# Designing a minibinder for RNA polymerase subunit sigma-70

Target, sigma-70 from Bacillota (possibly a single domain): MIKKKNLQKELENYLINNREAHYRLAYSYLKNKEDALDVLQESTYKAFRTLEKQNSNLKIKSWFYKILINTSIDFIRKHKKITLVDDIDFQENQKDYYKDLDLEKALDNLDEHLKSIIILRYFEDFKLEEIGKILDVNTNTVKTRLYKALKLLRVDLEENKEDLNHEKN

Starting binder, 86 residues: SKEEFYKELKKLYRQAIEAVDDGDAEEVFGILLRAYFKVKNYDMDELHELAREVLYLSARKNVDPEELKERIKEQLKEIDEIFDKQ

Predicted complex (target, then binder):
């Protein structure tokens, strides 16, 4: 009882202090403010609902990122099917589109698992071992997938080129 | 702190130079991608444009390694100038 209450308070404090980073991660998948907030709320709900099943040695940051990534991917798959049938303009809410269009496009061309590894490694600065815990894969698999993702990203950036000077900016 | 960010950014640039000398193009790109995201989160347009430039240069298939290394070294000086003028 007392240790579970302390874990609940620790989760509350963690979520409050990291809300902006979590929002940016969800937004990187969903490209839509309302959807990113929905996923963040759903992830928060899932975390509190399943907290009782966790032991006191829980690594809250890695555990919540796992929930957040899985919830984001599930949301994409559910709404991608709906959008393909009912709505053709689901991409219209993109932000900062002109700031780094080529990198954003290259990231979107990666499959969801490779994209997750790039984001976790380079945007969120997780170590390879931590990424393995988040994604439920061993560290050697993370390393192999990371190198594959970097190669694909690098090739894509080179092919989409090479607007080194942002001709209009 | 600002000084810690500055030191970490320069360390990444120096590591990228070493990776160019080692001939490891994927490692160069990965190091510069990490530097790019650190700068993006710091929200300074001048640093963002610098980091973006060398990242994209390192992605080019036919970039001269010496040209890339010289550009990275030049940016180290520009980074120093940006922070020293405060």

Binder helices 2 and 3 meet a largely helical site. Its nonpolar part includes target Leu103, Tyr122, Phe123, Leu150, Leu153 and Leu157, and its charged groups include Asp100, Asp125 and Arg154.

All structures here are modeled, so every binding effect is a prediction, not a measurement. Each mutant is compared with the parent sequence, the best design so far, which changes only where stated. Substituted residues are the binder's, and their partners are the target's.

Mutant 1. In helix 2, Leu33 rests against target Ile118 and Tyr122, and Lys38 grazes Asp125. What does L33M/K38R do to the binder's modeled affinity? Prediction: nothing meaningful. Met33 adds Leu103 and Leu153, while Arg38 only brushes Phe123. A flexible nonpolar side chain seems to fit at 33, though the extra contacts bring no evident gain.

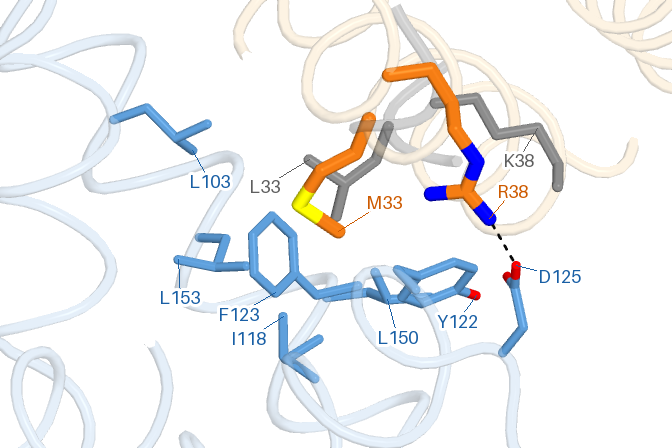
L33M/K38R near target Leu103, Ile118, Tyr122 and Phe123, with old side chains gray, new ones orange and target residues blue. Dashes in these pictures mark polar contacts in a single prediction; the discussion ignores those that don't recur across predictions.

Mutant 2. Ala25 grazes target Arg154, Phe37 lies against Leu103, Tyr122 and Phe123, and Arg52 in helix 3 skims Lys99, Asp102 and Leu164. How does A25E/F37H/R52Y alter modeled recognition of the target? Prediction: it is essentially unchanged. Glu25 forms a salt bridge with Arg154, His37 keeps only Phe123, and Tyr52 makes glancing contacts. Binder Ser58 loses its backbone hydrogen bond to Arg154. Gains and losses may cancel.

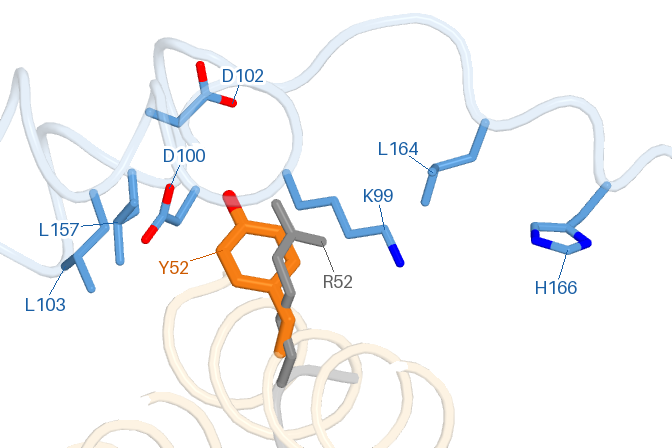
R52Y near target Lys99, Asp100, Asp102 and Leu103.

Mutant 3. Arg34 in helix 2 touches target Tyr122 and pairs with Asp125, close to the like-charged Arg121. Asp45 in helix 3 has no steady partner. Does R34K/D45E give better computed affinity than the parent sequence has? Prediction: yes, and both substitutions carry forward. Lys34 repeats arginine's interactions and Glu45 still has no partner, so the contacts do not explain the gain.

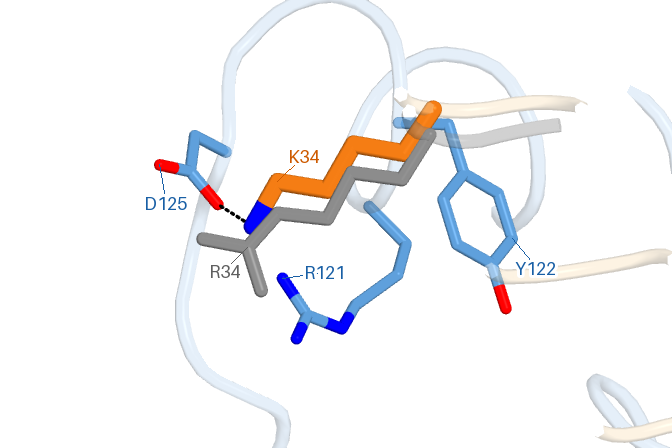
R34K beside target Arg121, Tyr122 and Asp125.

Mutant 4. Glu26 in helix 2 lies along target Tyr147 and Lys151 and pairs with Arg154. Lys34 contacts Tyr122 and Asp125. Does E26D/K34I reduce modeled affinity? Prediction: yes, sharply. The shorter Asp26 keeps its salt bridge but loses Tyr147 and Lys151. Ile34 keeps Tyr122 but cannot pair with Asp125. Lost reach at 26, lost charge at 34, or both could be responsible.

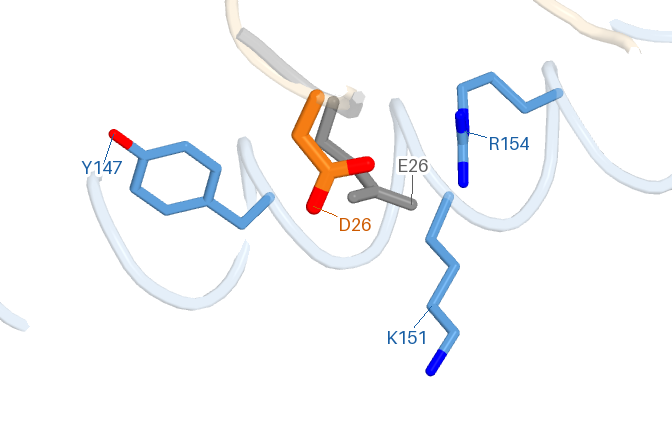
E26D beside target Tyr147, Lys151 and Arg154.

Mutant 5. In helix 3, Tyr56 contacts target Asp102 and Leu157 and hydrogen-bonds to Asp100 and the Leu103 backbone. Ala59 grazes Arg154, Leu157 and Glu158. If Y56F/A59L were built, would it be expected to outbind the parent sequence? Prediction: probably not; it falls far short, with no reliable placement on the target. Phenylalanine lacks the hydrogen-bonding hydroxyl, and leucine may crowd a close approach.

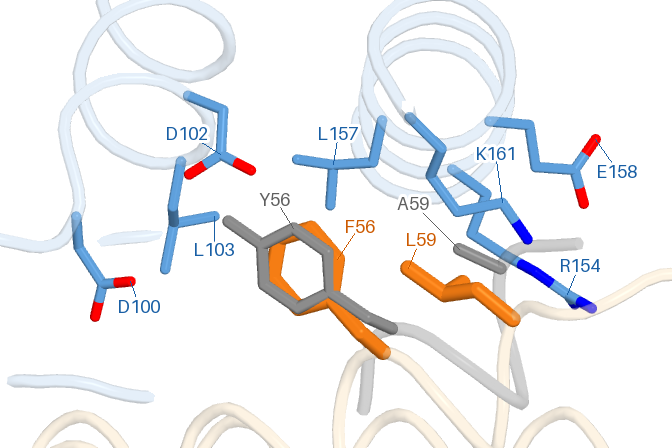
Y56F/A59L with target Asp100, Leu103, Arg154 and Leu157.

Mutant 6. Phe37 touches target Leu103, Tyr122 and Phe123, Arg52 pairs with Asp100, and the Ser58 backbone bonds to Arg154. True or false: F37Y/R52Y/S58W would favor binding in the model. Prediction: false; it strongly disfavors binding. Tyr37 contacts Leu107 and Phe123, Tyr52 gives up the salt bridge, and Trp58 keeps the backbone bond. Since mutant 2 tolerates R52Y, the bulky tryptophan is a suspect, though it is never tested alone.

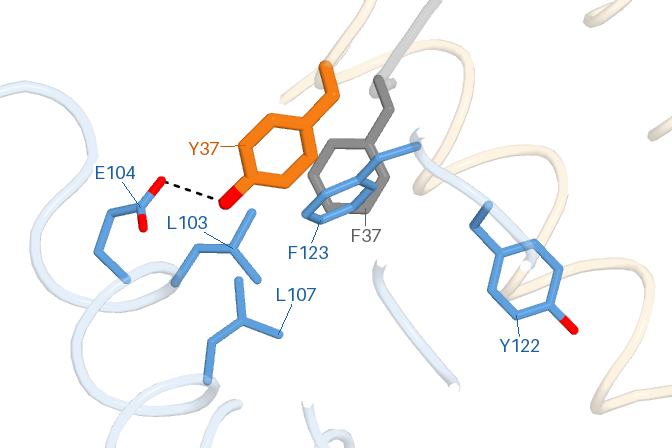
F37Y among target Leu103, Leu107, Tyr122 and Phe123.

Mutant 7. Glu26 contacts target Tyr147, Lys151 and Arg154, Leu33 sits against Leu103 and Tyr122, and Glu45 has no steady partner. What does E26Q/L33D/E45S do to modeled affinity? Prediction: it lowers it greatly, leaving the complex uncertain. A plausible cause is Asp33, because burying a charge among nonpolar groups is costly, but the other substitutions may contribute.

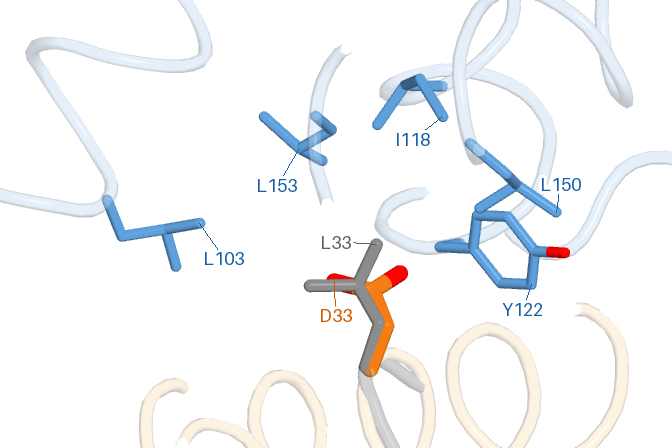
L33D laid onto the parent's pose, near target Leu103, Ile118 and Tyr122.

Mutant 8. Phe29 in helix 2 nestles among target Leu150, Leu153, Arg154 and Leu157. Arg60, in a loop, brushes Arg154 and Glu158. How does F29Y/R60Y alter modeled recognition? Prediction: it worsens markedly, and no dependable binding arrangement emerges. A hydroxyl may suit the leucine-rich pocket poorly, although the new ring at 60 could also interfere.

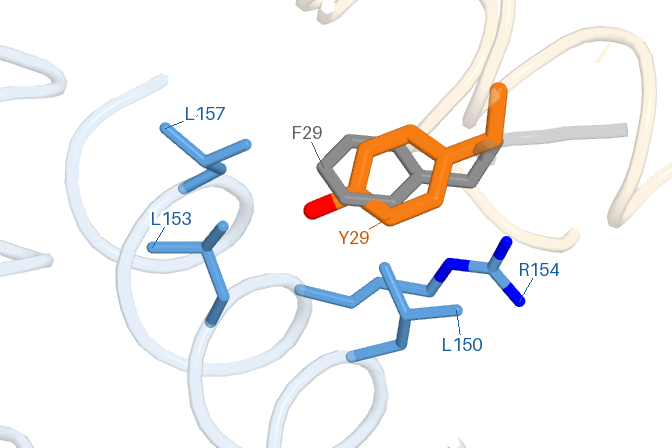
F29Y with target Leu150, Leu153, Arg154 and Leu157.

Mutant 9. Leu33 touches target Leu103 and Tyr122, and Tyr36, a helical turn away, touches Leu103. Does L33V/Y36F give better computed affinity than the parent sequence has? Prediction: no, poorer affinity. Phe36 contacts Asp100 and Leu103, but Val33 has no steady partner, and binder Phe37 loses Tyr122. Valine is probably too short to reach the surface that leucine and methionine cover.

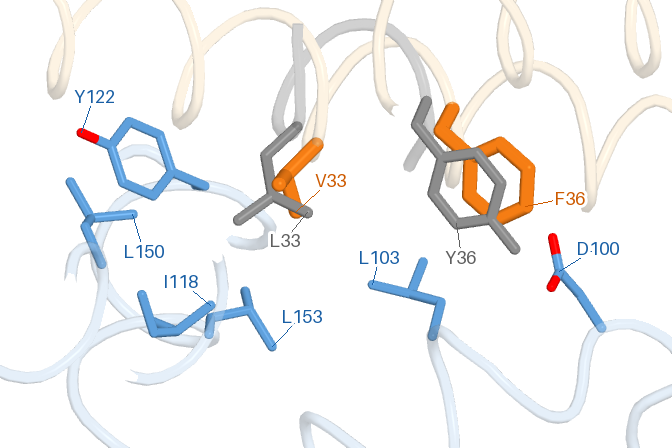
L33V/Y36F near target Asp100, Leu103 and Tyr122.

Mutant 10. Phe29 occupies the target's leucine-rich pocket beside Arg154, and Tyr36 leans on Leu103. Does F29Y/Y36N reduce modeled affinity? Prediction: yes, greatly. Tyr29 gains a hydrogen bond to the Arg154 backbone but loses Leu153, while Asn36 keeps Leu103. Binder Glu26 loses Tyr147 and Lys151. Together with mutant 8, this casts suspicion on tyrosine at 29 without isolating it.

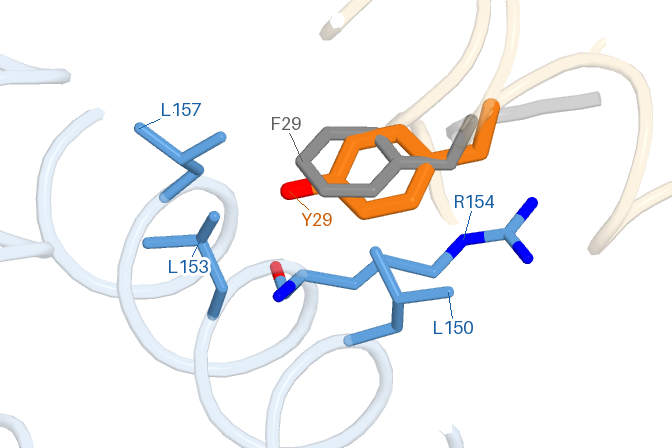
F29Y beside target Leu150, Leu153, Arg154 and Leu157.

Mutant 11. Glu26 contacts target Tyr147 and Lys151 and pairs with Arg154. Asn41 in helix 2 grazes Arg24 and Phe123. If E26L/N41Q were built, would it be expected to outbind the parent sequence? Prediction: most likely, yes, and it becomes the parent. Leu26 gives up the salt bridge but covers Tyr147, Leu150 and Lys151, and the longer Gln41 settles against Arg24 and Phe123. Read alongside mutant 4, this suggests that packing matters more than charge at 26.

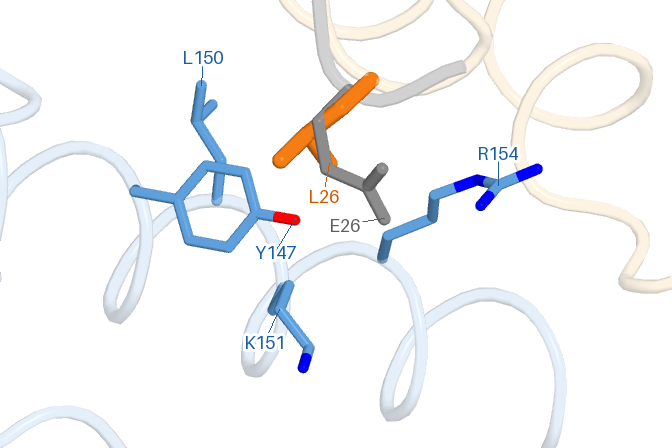
E26L with target Tyr147, Leu150, Lys151 and Arg154.

Mutant 12. Tyr36 contacts target Leu103 and hydrogen-bonds to Asp100, while Asp43, in a loop, has no steady partner. True or false: Y36K/D43P would favor binding in the model. Prediction: false; binding is about the same. Lys36 keeps both partners, now forming a salt bridge with Asp100, and Pro43 makes no steady contact. Lysine's long chain and charged tip apparently stand in for the ring and hydroxyl.

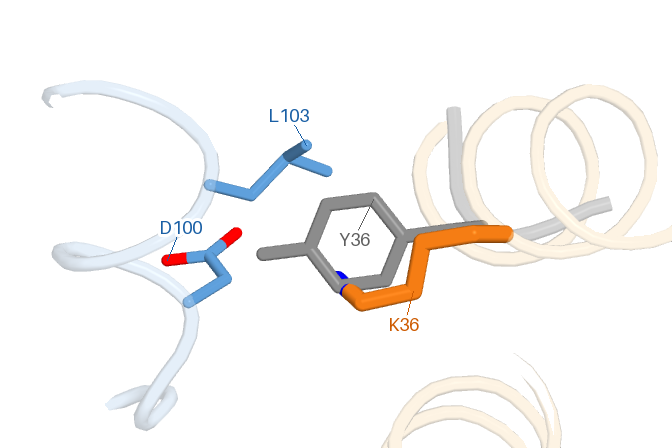
Y36K beside target Asp100 and Leu103.

Mutant 13. In helix 2, Phe37 touches target Tyr122 and Phe123, and Lys40 skims Lys99, Asp100 and Glu104. Leu55 in helix 3 grazes Leu103 and Leu157. What does F37Y/K40M/L55F do to modeled affinity? Prediction: it raises it, and all three substitutions carry forward. Tyr37 keeps only Phe123, Met40 reaches Tyr98, and Phe55 fits against both leucines. Binder Asp43 gains a salt bridge with Lys99. Fuller nonpolar packing at 40 and 55 is a likely reason, though no substitution can be credited alone.

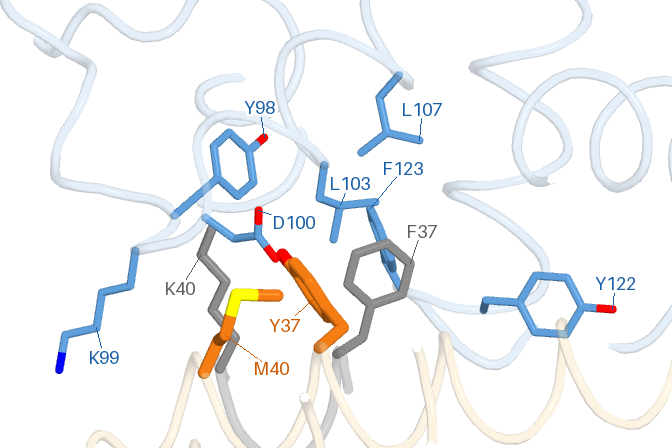
F37Y/K40M near target Tyr98, Lys99, Tyr122 and Phe123.

Mutant 14. Tyr37 rests on target Phe123, and Tyr56 contacts Leu157 and hydrogen-bonds to Asp100. How does Y37E/Y56A alter modeled recognition? Prediction: it worsens severely. Glu37 still touches Phe123, but Ala56 contacts only Lys161. Binder Tyr36 loses Asp100, and binder Asp43 loses Lys99. Removing Tyr56 may loosen the hold on this target loop, and a charge beside Phe123 may add to the cost.

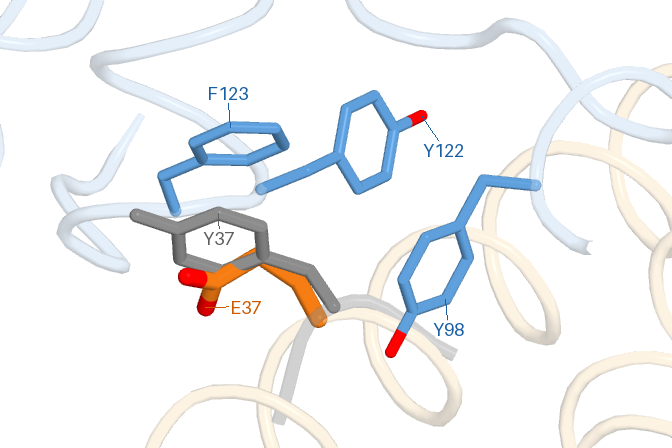
Y37E near target Tyr98, Tyr122 and Phe123.

Mutant 15. Arg14 in helix 1 has no steady partner, Gln41 grazes target Tyr97, and His48 in helix 3 grazes Lys99. Does R14E/Q41E/H48Y give better computed affinity than the parent sequence has? Prediction: no, about equal affinity. Glu14 remains unpartnered, Glu41 pairs with Arg24, and Tyr48 meets Tyr98. These additions may be too peripheral to matter.

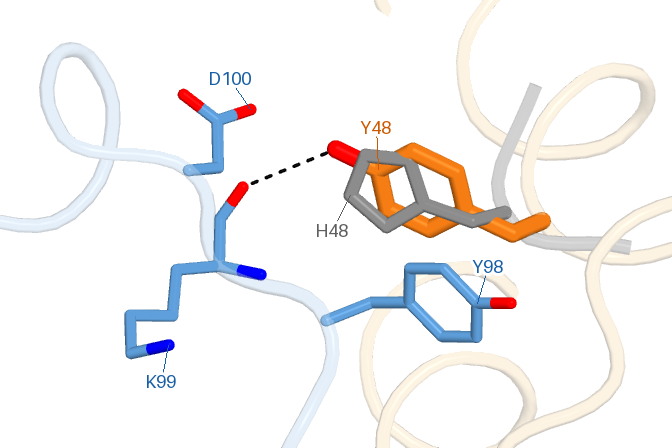
H48Y near target Tyr98, Lys99 and Asp100.

Mutant 16. Gly30 in helix 2 lies just within reach of target Tyr122 and Leu150. Tyr36 contacts Leu103 and hydrogen-bonds to Asp100. Does G30Y/Y36N reduce modeled affinity? Prediction: yes, drastically, with no trustworthy position on the target. A large ring may not fit where glycine sits, and asparagine may be too short to replace Tyr36, so the cause remains unresolved.

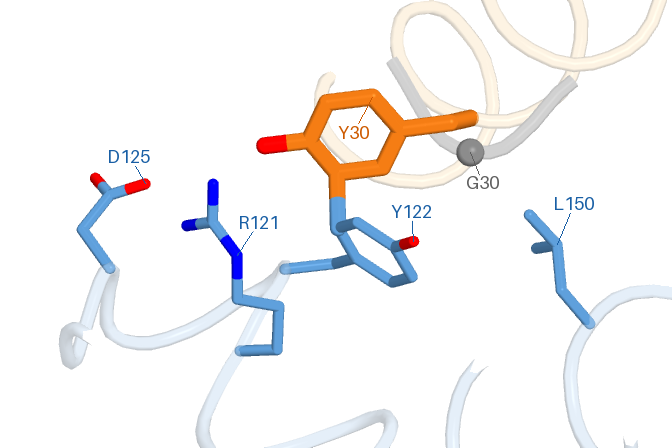
G30Y near target Arg121, Tyr122, Asp125 and Leu150.

The best design is mutant 13, which carries E26L/R34K/F37Y/K40M/N41Q/D45E/L55F. It is predicted to bind far better than the starting binder, through a confidently modeled interface.

Final sequence: SKEEFYKELKKLYRQAIEAVDDGDALEVFGILLKAYYKVMQYDMEELHELAREVFYLSARKNVDPEELKERIKEQLKEIDEIFDKQ

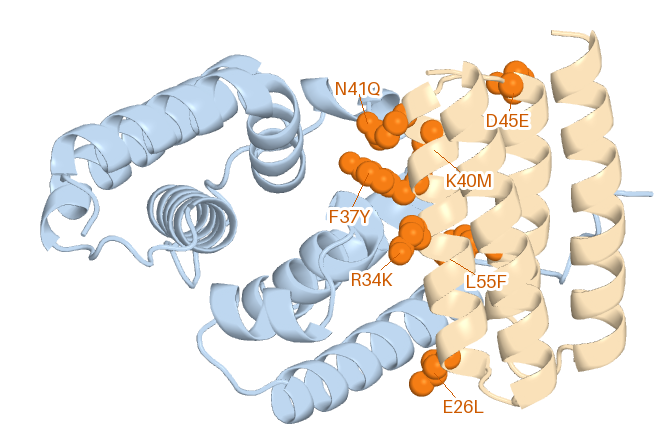
The final complex, with the target pale blue, the binder pale orange and side chains that differ from the start as orange spheres.

What does this target want? Although every mutant combines substitutions, the predictions favor a nonpolar core: binder Phe29 among target Leu150, Leu153 and Leu157, leucine or methionine at 33 against Leu103 and Tyr122, and Phe55 against Leu103 and Leu157. Around it, they favor binder Leu26 by target Leu150 and Lys151, a ring at 37 on Phe123, and Met40 on Tyr98.

The favored polar anchors are binder Lys34 at target Asp125, and binder Tyr56 with tyrosine or lysine at 36, both reaching target Asp100. Extra salt bridges bring no consistent benefit. In the binder, the predictions argue against a short or charged residue at 33, tyrosine at 29, asparagine at 36, loss of the hydroxyl at 56, and added bulk at 30, 58 or 59.